Scientist: A phenylalanine juts from a helix of our target, a polymerase beta nucleotidyltransferase domain-containing protein from Acidithiobacillus, beside an open strand edge. A 69-residue minibinder is modelled against that site.

The target is: MHIHGQTLGKALRSQAKAQAQSMRNQIREQLVPAVAQYLPIESVWVFGSVARNEPSTNSDADVLLMLAAEIDEKTVFRSIRKALRDADLSFSCDVIAWTPKGYADRSSSQIAFFTEIMKERILLWESTNNRQNQYAG

The starting binder is: MPERRFVLIRFRPILPTPEGELGPDISIFFRDVRDEAEARERIRERLRADLGIDEFRVLEAESEPLDPA

Colleague: That residue is the target's Phe77. Every structure and outcome here is computed, not measured. Each variant is compared with the reference, the best design so far.

Scientist: Binder Ile26, on strand 2, touches target Phe113, while Ser27 grazes target Glu73, Ile96 and Arg106. Does I26V+S27N compromise recognition?

Colleague: No, predicted recognition is about the same, so the reference stays. Val26 keeps target Phe113 and adds Ile96, while Asn27 makes only glancing contacts. Both positions seem to have some latitude.

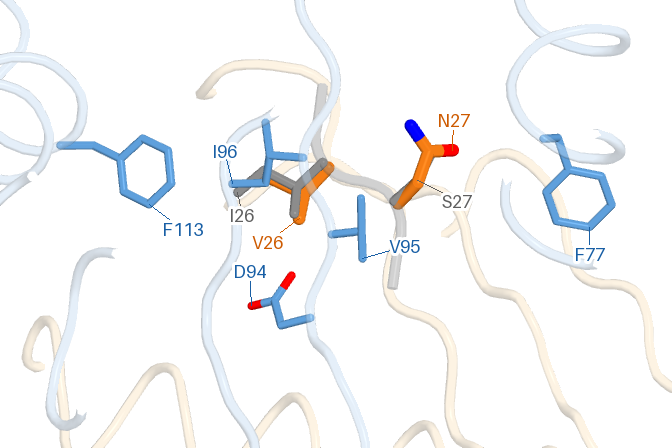
I26V+S27N near target Phe77, Ile96 and Phe113, with the old binder laid onto the new pose, old side chains gray, new ones orange and target residues blue. The close-ups each come from a single predicted structure, whose polar contacts are dashed; some don't hold up in repeat predictions, and the text doesn't count them.

Scientist: Binder Phe6 rests on target Phe77, Arg81 and Leu84, Arg10 and Ser27 skim target Glu73, and Asp25 makes a backbone hydrogen bond with target Arg106. Would F6V+R10K+D25E+S27T outcompete the reference?

Colleague: Yes, by a large predicted margin, and it becomes the reference. Val6 retains target Leu84. Lys10 forms a salt bridge with target Glu73 and, like Thr27, lies against Phe77. Glu25 keeps the backbone bond, though near the like-charged Glu73. Trimming position 6 may let neighbors settle around Phe77, but no replacement can be credited alone.

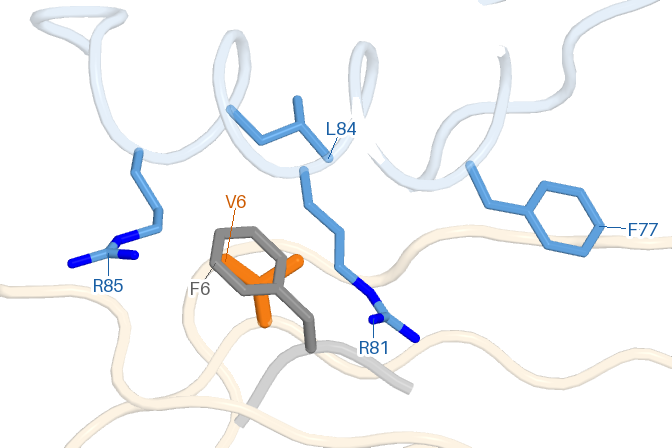
F6V with target Phe77, Arg81, Leu84 and Arg85.

Scientist: Binder Ile28, on strand 2, contacts target Asp94 and Ile96. I'm curious whether I28V leaves the target bound more firmly.

Colleague: No, far less firmly in the prediction, with no reliable binding arrangement. Valine is just one carbon smaller, so the fit against the target's strand may be exacting.

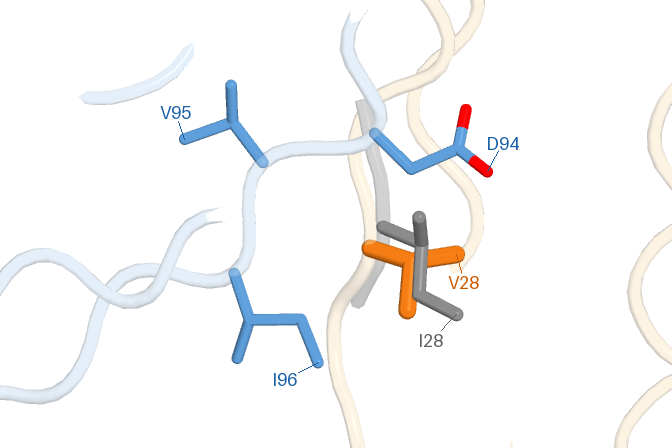
I28V with target Asp94, Val95 and Ile96.

Scientist: Binder Leu8 and Lys10 touch target Phe77, Arg31 hydrogen-bonds to the target backbone at Leu84, Ala87 and Phe91, and Arg46 pairs with target Asp62. Does L8A+K10R+R31F+R46K compromise recognition?

Colleague: Yes, predicted recognition is badly compromised. Ala8 still reaches target Phe77, and Arg10 and Lys46 form salt bridges. Phe31 keeps its backbone pairing with target Cys93, but its ring cannot donate arginine's hydrogen bonds, a plausible cost among several replacements.

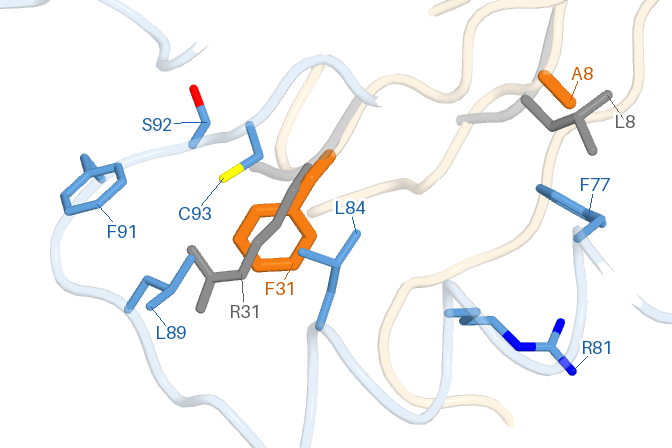
R31F and L8A with target Phe77, Leu84, Leu89, Phe91 and Cys93.

Scientist: Asp50, on the binder's helix, sits against target Phe113. Would D50S outcompete the reference?

Colleague: Yes, plausibly it would, and this computed gain is carried forward. Ser50 touches the same ring, so the contacts don't explain it. Perhaps a neutral side chain is easier to bury there, with target Glu116 nearby.

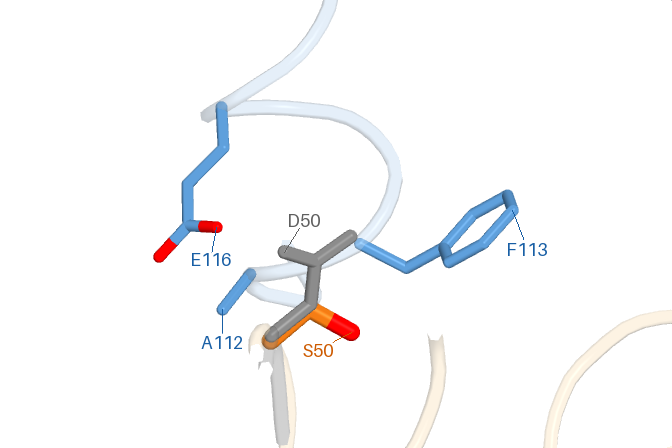
D50S with target Ala112, Phe113 and Glu116.

Scientist: Binder Phe29, on strand 2, nestles among target Phe77, Ile80, Arg81, Leu84 and Val95. Does F29H leave the target held more firmly?

Colleague: No, the modelled hold is far weaker. His29 keeps the backbone pairing with target Val95 but loses Arg81 and Leu84, and binder Lys10 and Thr27 leave Phe77. A smaller, more polar ring probably suits this greasy pocket poorly.

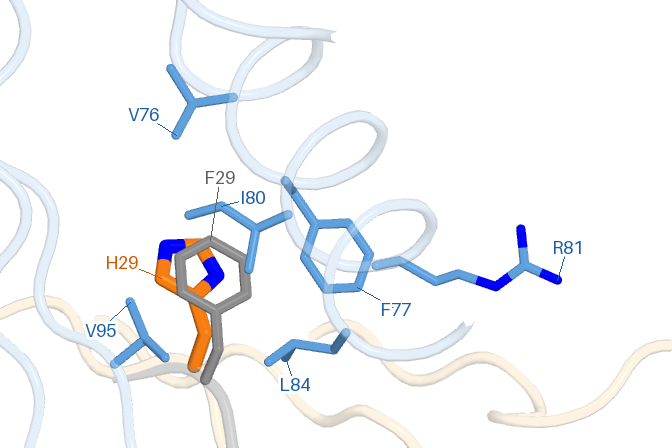
F29H with target Phe77, Ile80, Arg81, Leu84 and Val95.

Scientist: On the binder's helix, Arg42 pairs with target Asp60 and Asp94, and Arg46 with Asp62 and Asp94 while touching Phe113. Does R42K+R46K compromise recognition?

Colleague: No, predicted recognition improves, giving a new reference. The lysines keep those salt bridges, and Lys46 lies against target Asp94 instead of Phe113. Compact charged tips may fit the clustered aspartates better. R46K also appeared in a losing variant, so context matters.

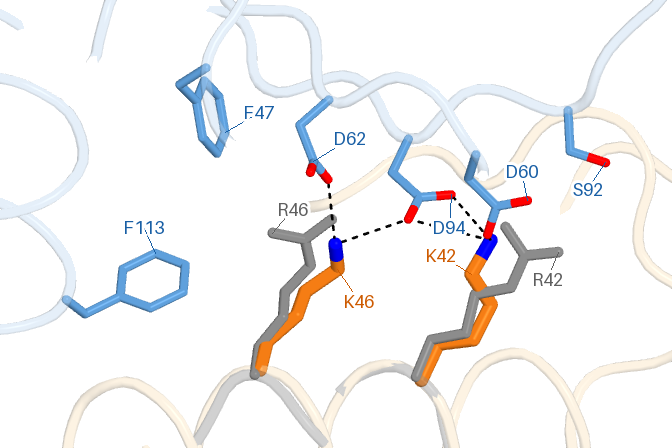
R42K+R46K with target Asp60, Asp62, Asp94 and Phe113.

Scientist: Binder Leu15 has no lasting target contact, Arg31 bonds to the backbone around target Ala87, Asp32 to target Ser92, and Lys42 to the aspartates. Would L15A+R31Q+D32R+K42R outcompete the reference?

Colleague: No, it is expected to lose heavily. Ala15 stays clear and Arg42 keeps the salt bridges, but Arg32 loses the hydrogen bonds to target Ser92. Gln31 bonds to target Cys93 rather than Leu84, Ala87 and Phe91. Arginine's reach may matter, though it isn't tested alone.

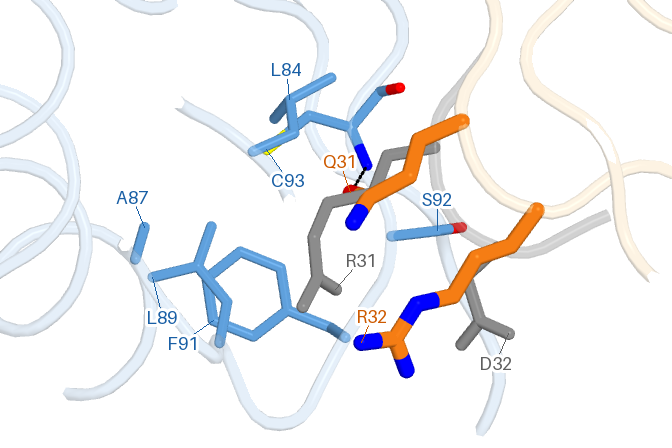
R31Q and D32R with target Leu84, Ala87, Phe91, Ser92 and Cys93.

Scientist: Binder Lys10 pairs with target Glu73, Pro24 touches target Ile111 and Phe114, Phe29 fills the pocket, and Phe30 covers target Asp94. I wonder whether K10P+P24V+F29M+F30D binds more firmly.

Colleague: No, predicted binding is far weaker, with no dependable pose. Proline could disrupt the binder's first strand, methionine gives up the pocket's ring, and Asp30 would face the target's negative Asp94. Any could contribute.

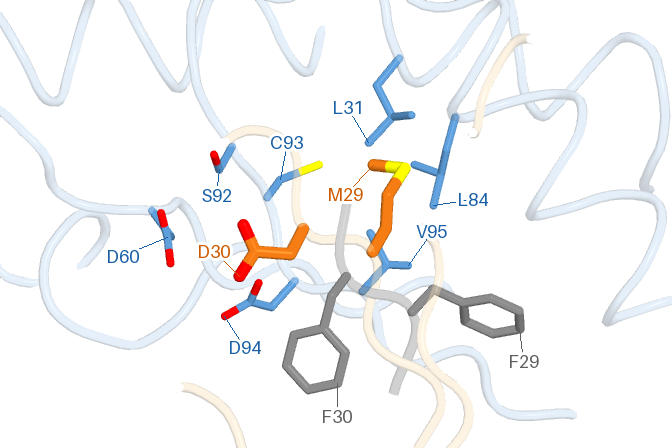
F29M and F30D near target Leu84, Asp94 and Val95, with the variant laid onto the earlier design's pose.

Scientist: Binder Leu8, Lys10 and Phe29 all touch target Phe77, and Phe30 meets target Asp94. Does L8Q+K10L+F29Y+F30Y compromise recognition?

Colleague: Yes, severely, according to the prediction. Gln8 and Tyr30 keep their partners, but Leu10 loses target Phe77 and the Glu73 salt bridge, and Tyr29 loses target Arg81 and Leu84. The missing charge or the hydroxyl in the pocket could be responsible.

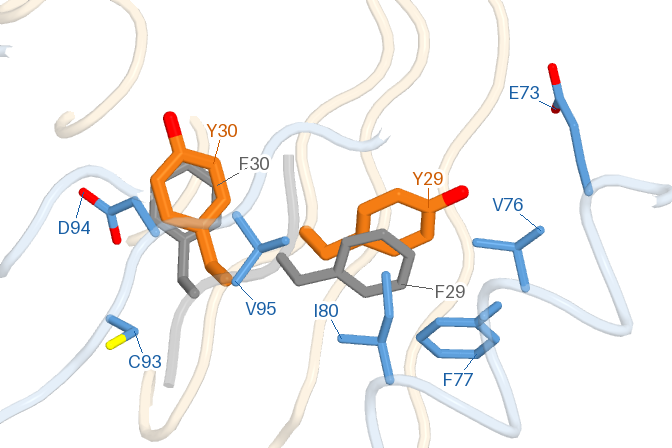
F29Y and F30Y with target Glu73, Phe77, Ile80, Asp94 and Val95.

Scientist: Binder Pro16 is in a loop clear of the target, and Phe29 occupies the pocket. Would P16L+F29H outcompete the reference?

Colleague: No, it should lose by a wide predicted margin. Leu16 stays clear. His29 adds a hydrogen bond to the backbone of target Val95, apparently too little to offset losing Arg81 and Leu84.

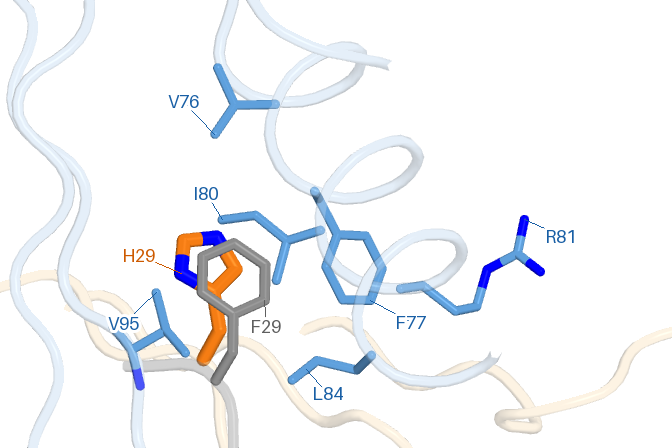
F29H with target Phe77, Arg81, Leu84 and Val95.

Scientist: Besides Phe29 in the pocket, binder Asp32 bonds to target Ser92, Val33 has no regular partner, and Ser50 touches target Phe113. Is the target bound more firmly with F29D+D32R+V33I+S50V?

Colleague: No, much less firmly as computed, and no trustworthy complex emerges. Burying aspartate in a hydrophobic pocket is the likeliest problem, though the other replacements may add to it.

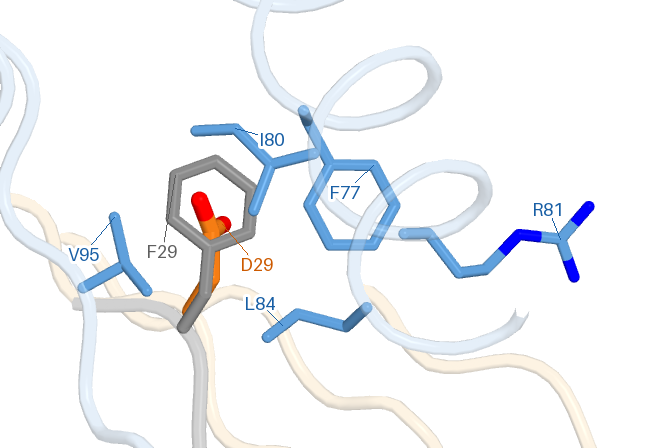
F29D with target Phe77, Ile80, Leu84 and Val95.

Scientist: Glu55 sits in a binder loop without a steady target partner. Does E55K compromise recognition?

Colleague: No, predicted recognition is essentially unaffected, and the reference stands. Lys55 finds no partner either, so the charge reversal is probably too remote to matter.

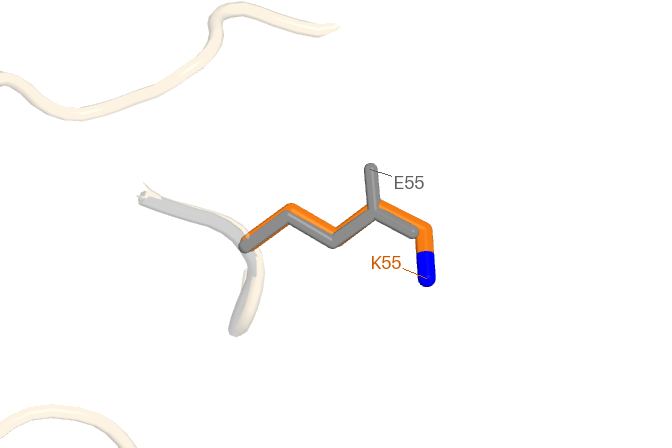
E55K, with no target residue close enough to draw.

Scientist: Binder Arg5, on strand 1, has no persistent target contact. Would R5F outcompete the reference?

Colleague: Plausibly not; they look evenly matched in the prediction, so Arg5 stays. Phe5 doesn't engage the target, and a ring presumably adds little without a surface to cover.

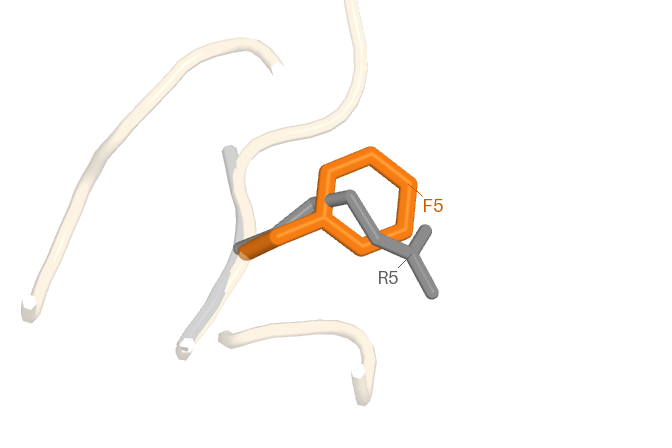
R5F, with no target residue near enough to show.

Scientist: Arg48, on the binder's helix, stays off the target, while Phe29 sits in the pocket. I'd appreciate your insight on whether F29H+R48L holds more firmly.

Colleague: No, the expected hold is much weaker. Leu48 remains out of contact, while His29 again loses target Arg81 and Leu84. Since F29H alone fares similarly, it probably accounts for this.

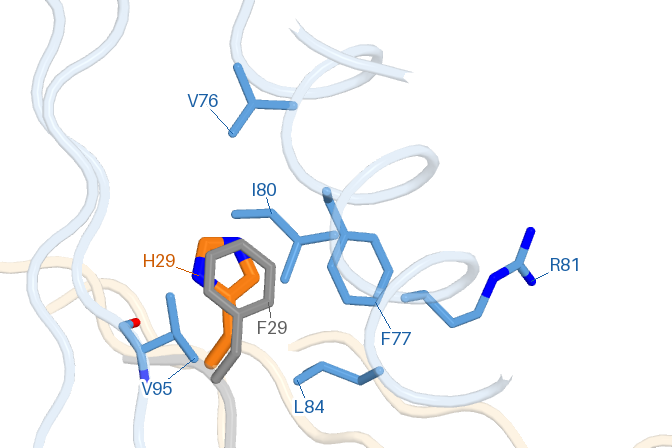
F29H with target Phe77, Ile80, Arg81 and Leu84.

Scientist: Binder Asp32, on strand 2, hydrogen-bonds to target Ser92 through both backbone and side chain. Does D32S compromise recognition?

Colleague: No, modelled recognition is about level, and the reference is kept. Ser32 retains the backbone bond and still touches target Ser92, suggesting that the side-chain bond is dispensable.

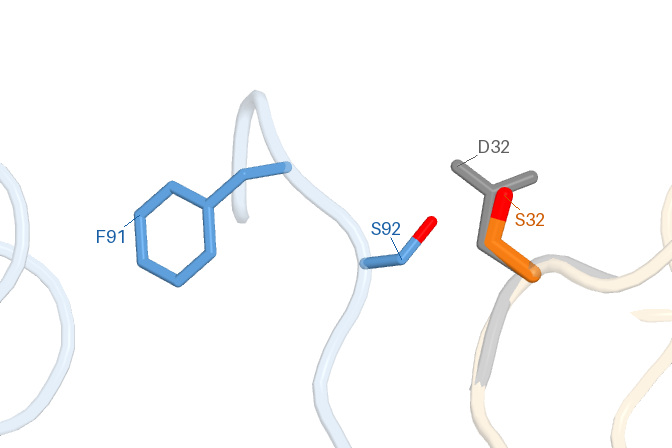
D32S with target Phe91 and Ser92.

Scientist: Binder Thr27 leans on target Phe77. Would T27S outcompete the reference?

Colleague: Plausibly not; the prediction has them evenly matched, so Thr27 stays. Ser27 still touches that ring. Threonine's methyl seems to add little, hinting that the earlier large gain came mainly from the accompanying replacements.

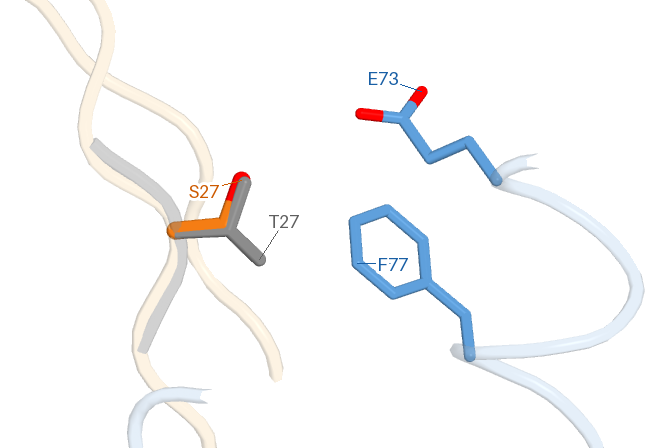
T27S with target Glu73 and Phe77.

Scientist: Binder Leu8 and Phe29 contact target Phe77, Asp32 meets target Ser92, and Lys42 pairs with target Asp60 and Asp94. I'm curious whether L8P+F29D+D32R+K42A binds more firmly.

Colleague: No, predicted binding falls sharply, without a credible pose. A proline within a strand, a charge in the pocket and the removal of a salt-bridging lysine are all plausible causes that can't be separated.

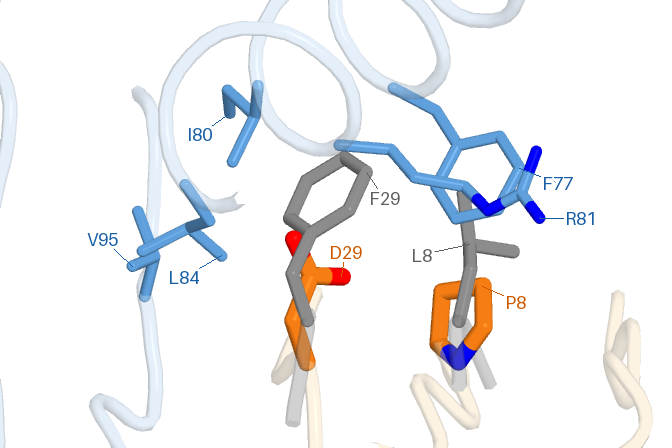
F29D and L8P with target Phe77, Ile80, Arg81 and Leu84.

Scientist: Binder Lys42 meets the target's aspartates, binder Glu62 and Glu64 pair with target Arg81, and Glu64 and Pro68 contact target Arg85. Does K42E+E62P+E64Q+P68W compromise recognition?

Colleague: Yes, predicted recognition suffers greatly, and no convincing pose remains. Glu42 would face like charges, while Pro62 and Gln64 remove partners for the target's arginines. Charge matching probably fails on both sides.

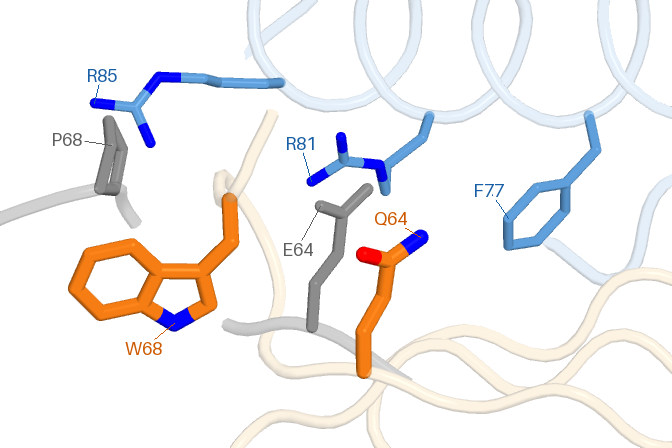
E64Q and P68W with target Phe77, Arg81 and Arg85.

Scientist: Which design is best overall?

Colleague: The one carrying F6V+R10K+D25E+S27T+R42K+R46K+D50S. It is predicted to bind far better than the start, with a confidently modelled interface.

Its sequence is: MPERRVVLIKFRPILPTPEGELGPEITIFFRDVRDEAEAREKIREKLRASLGIDEFRVLEAESEPLDPA

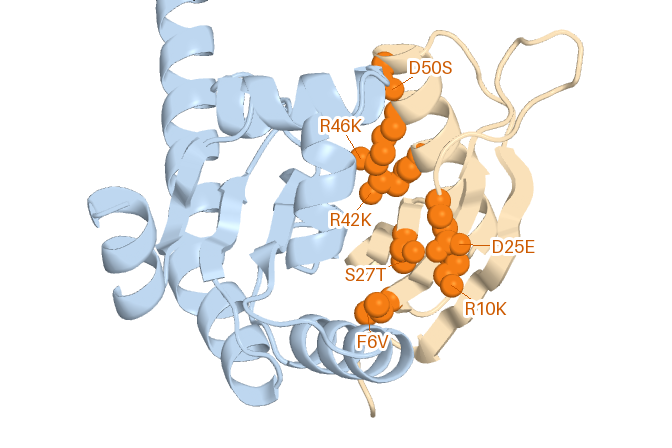
The final complex, with the target pale blue, the binder pale orange and side chains that differ from the start as orange spheres.

Scientist: What does this target want from a binder?

Colleague: The predictions favor a strand paired with the target's Cys93 and Val95, carrying Phe29 into the pocket beside target Phe77 and Ile28 against target Ile96. Those binder positions have the clearest evidence, since each suffers from a single replacement.

Evidence from combined replacements favors binder Arg31 for bonding to the target backbone, lysines at 42 and 46 for the aspartate cluster, Lys10 for target Glu73, a compact Val6, and glutamates facing target Arg81 and Arg85. At binder position 50, serine is preferred over aspartate beside target Phe113. Binder positions 5, 27, 32 and 55 tolerate some change.

The predictions argue against polar or charged side chains at binder position 29 and against shortening Ile28. More tentatively, they discourage prolines within the binder's strands and acids facing the target's aspartates.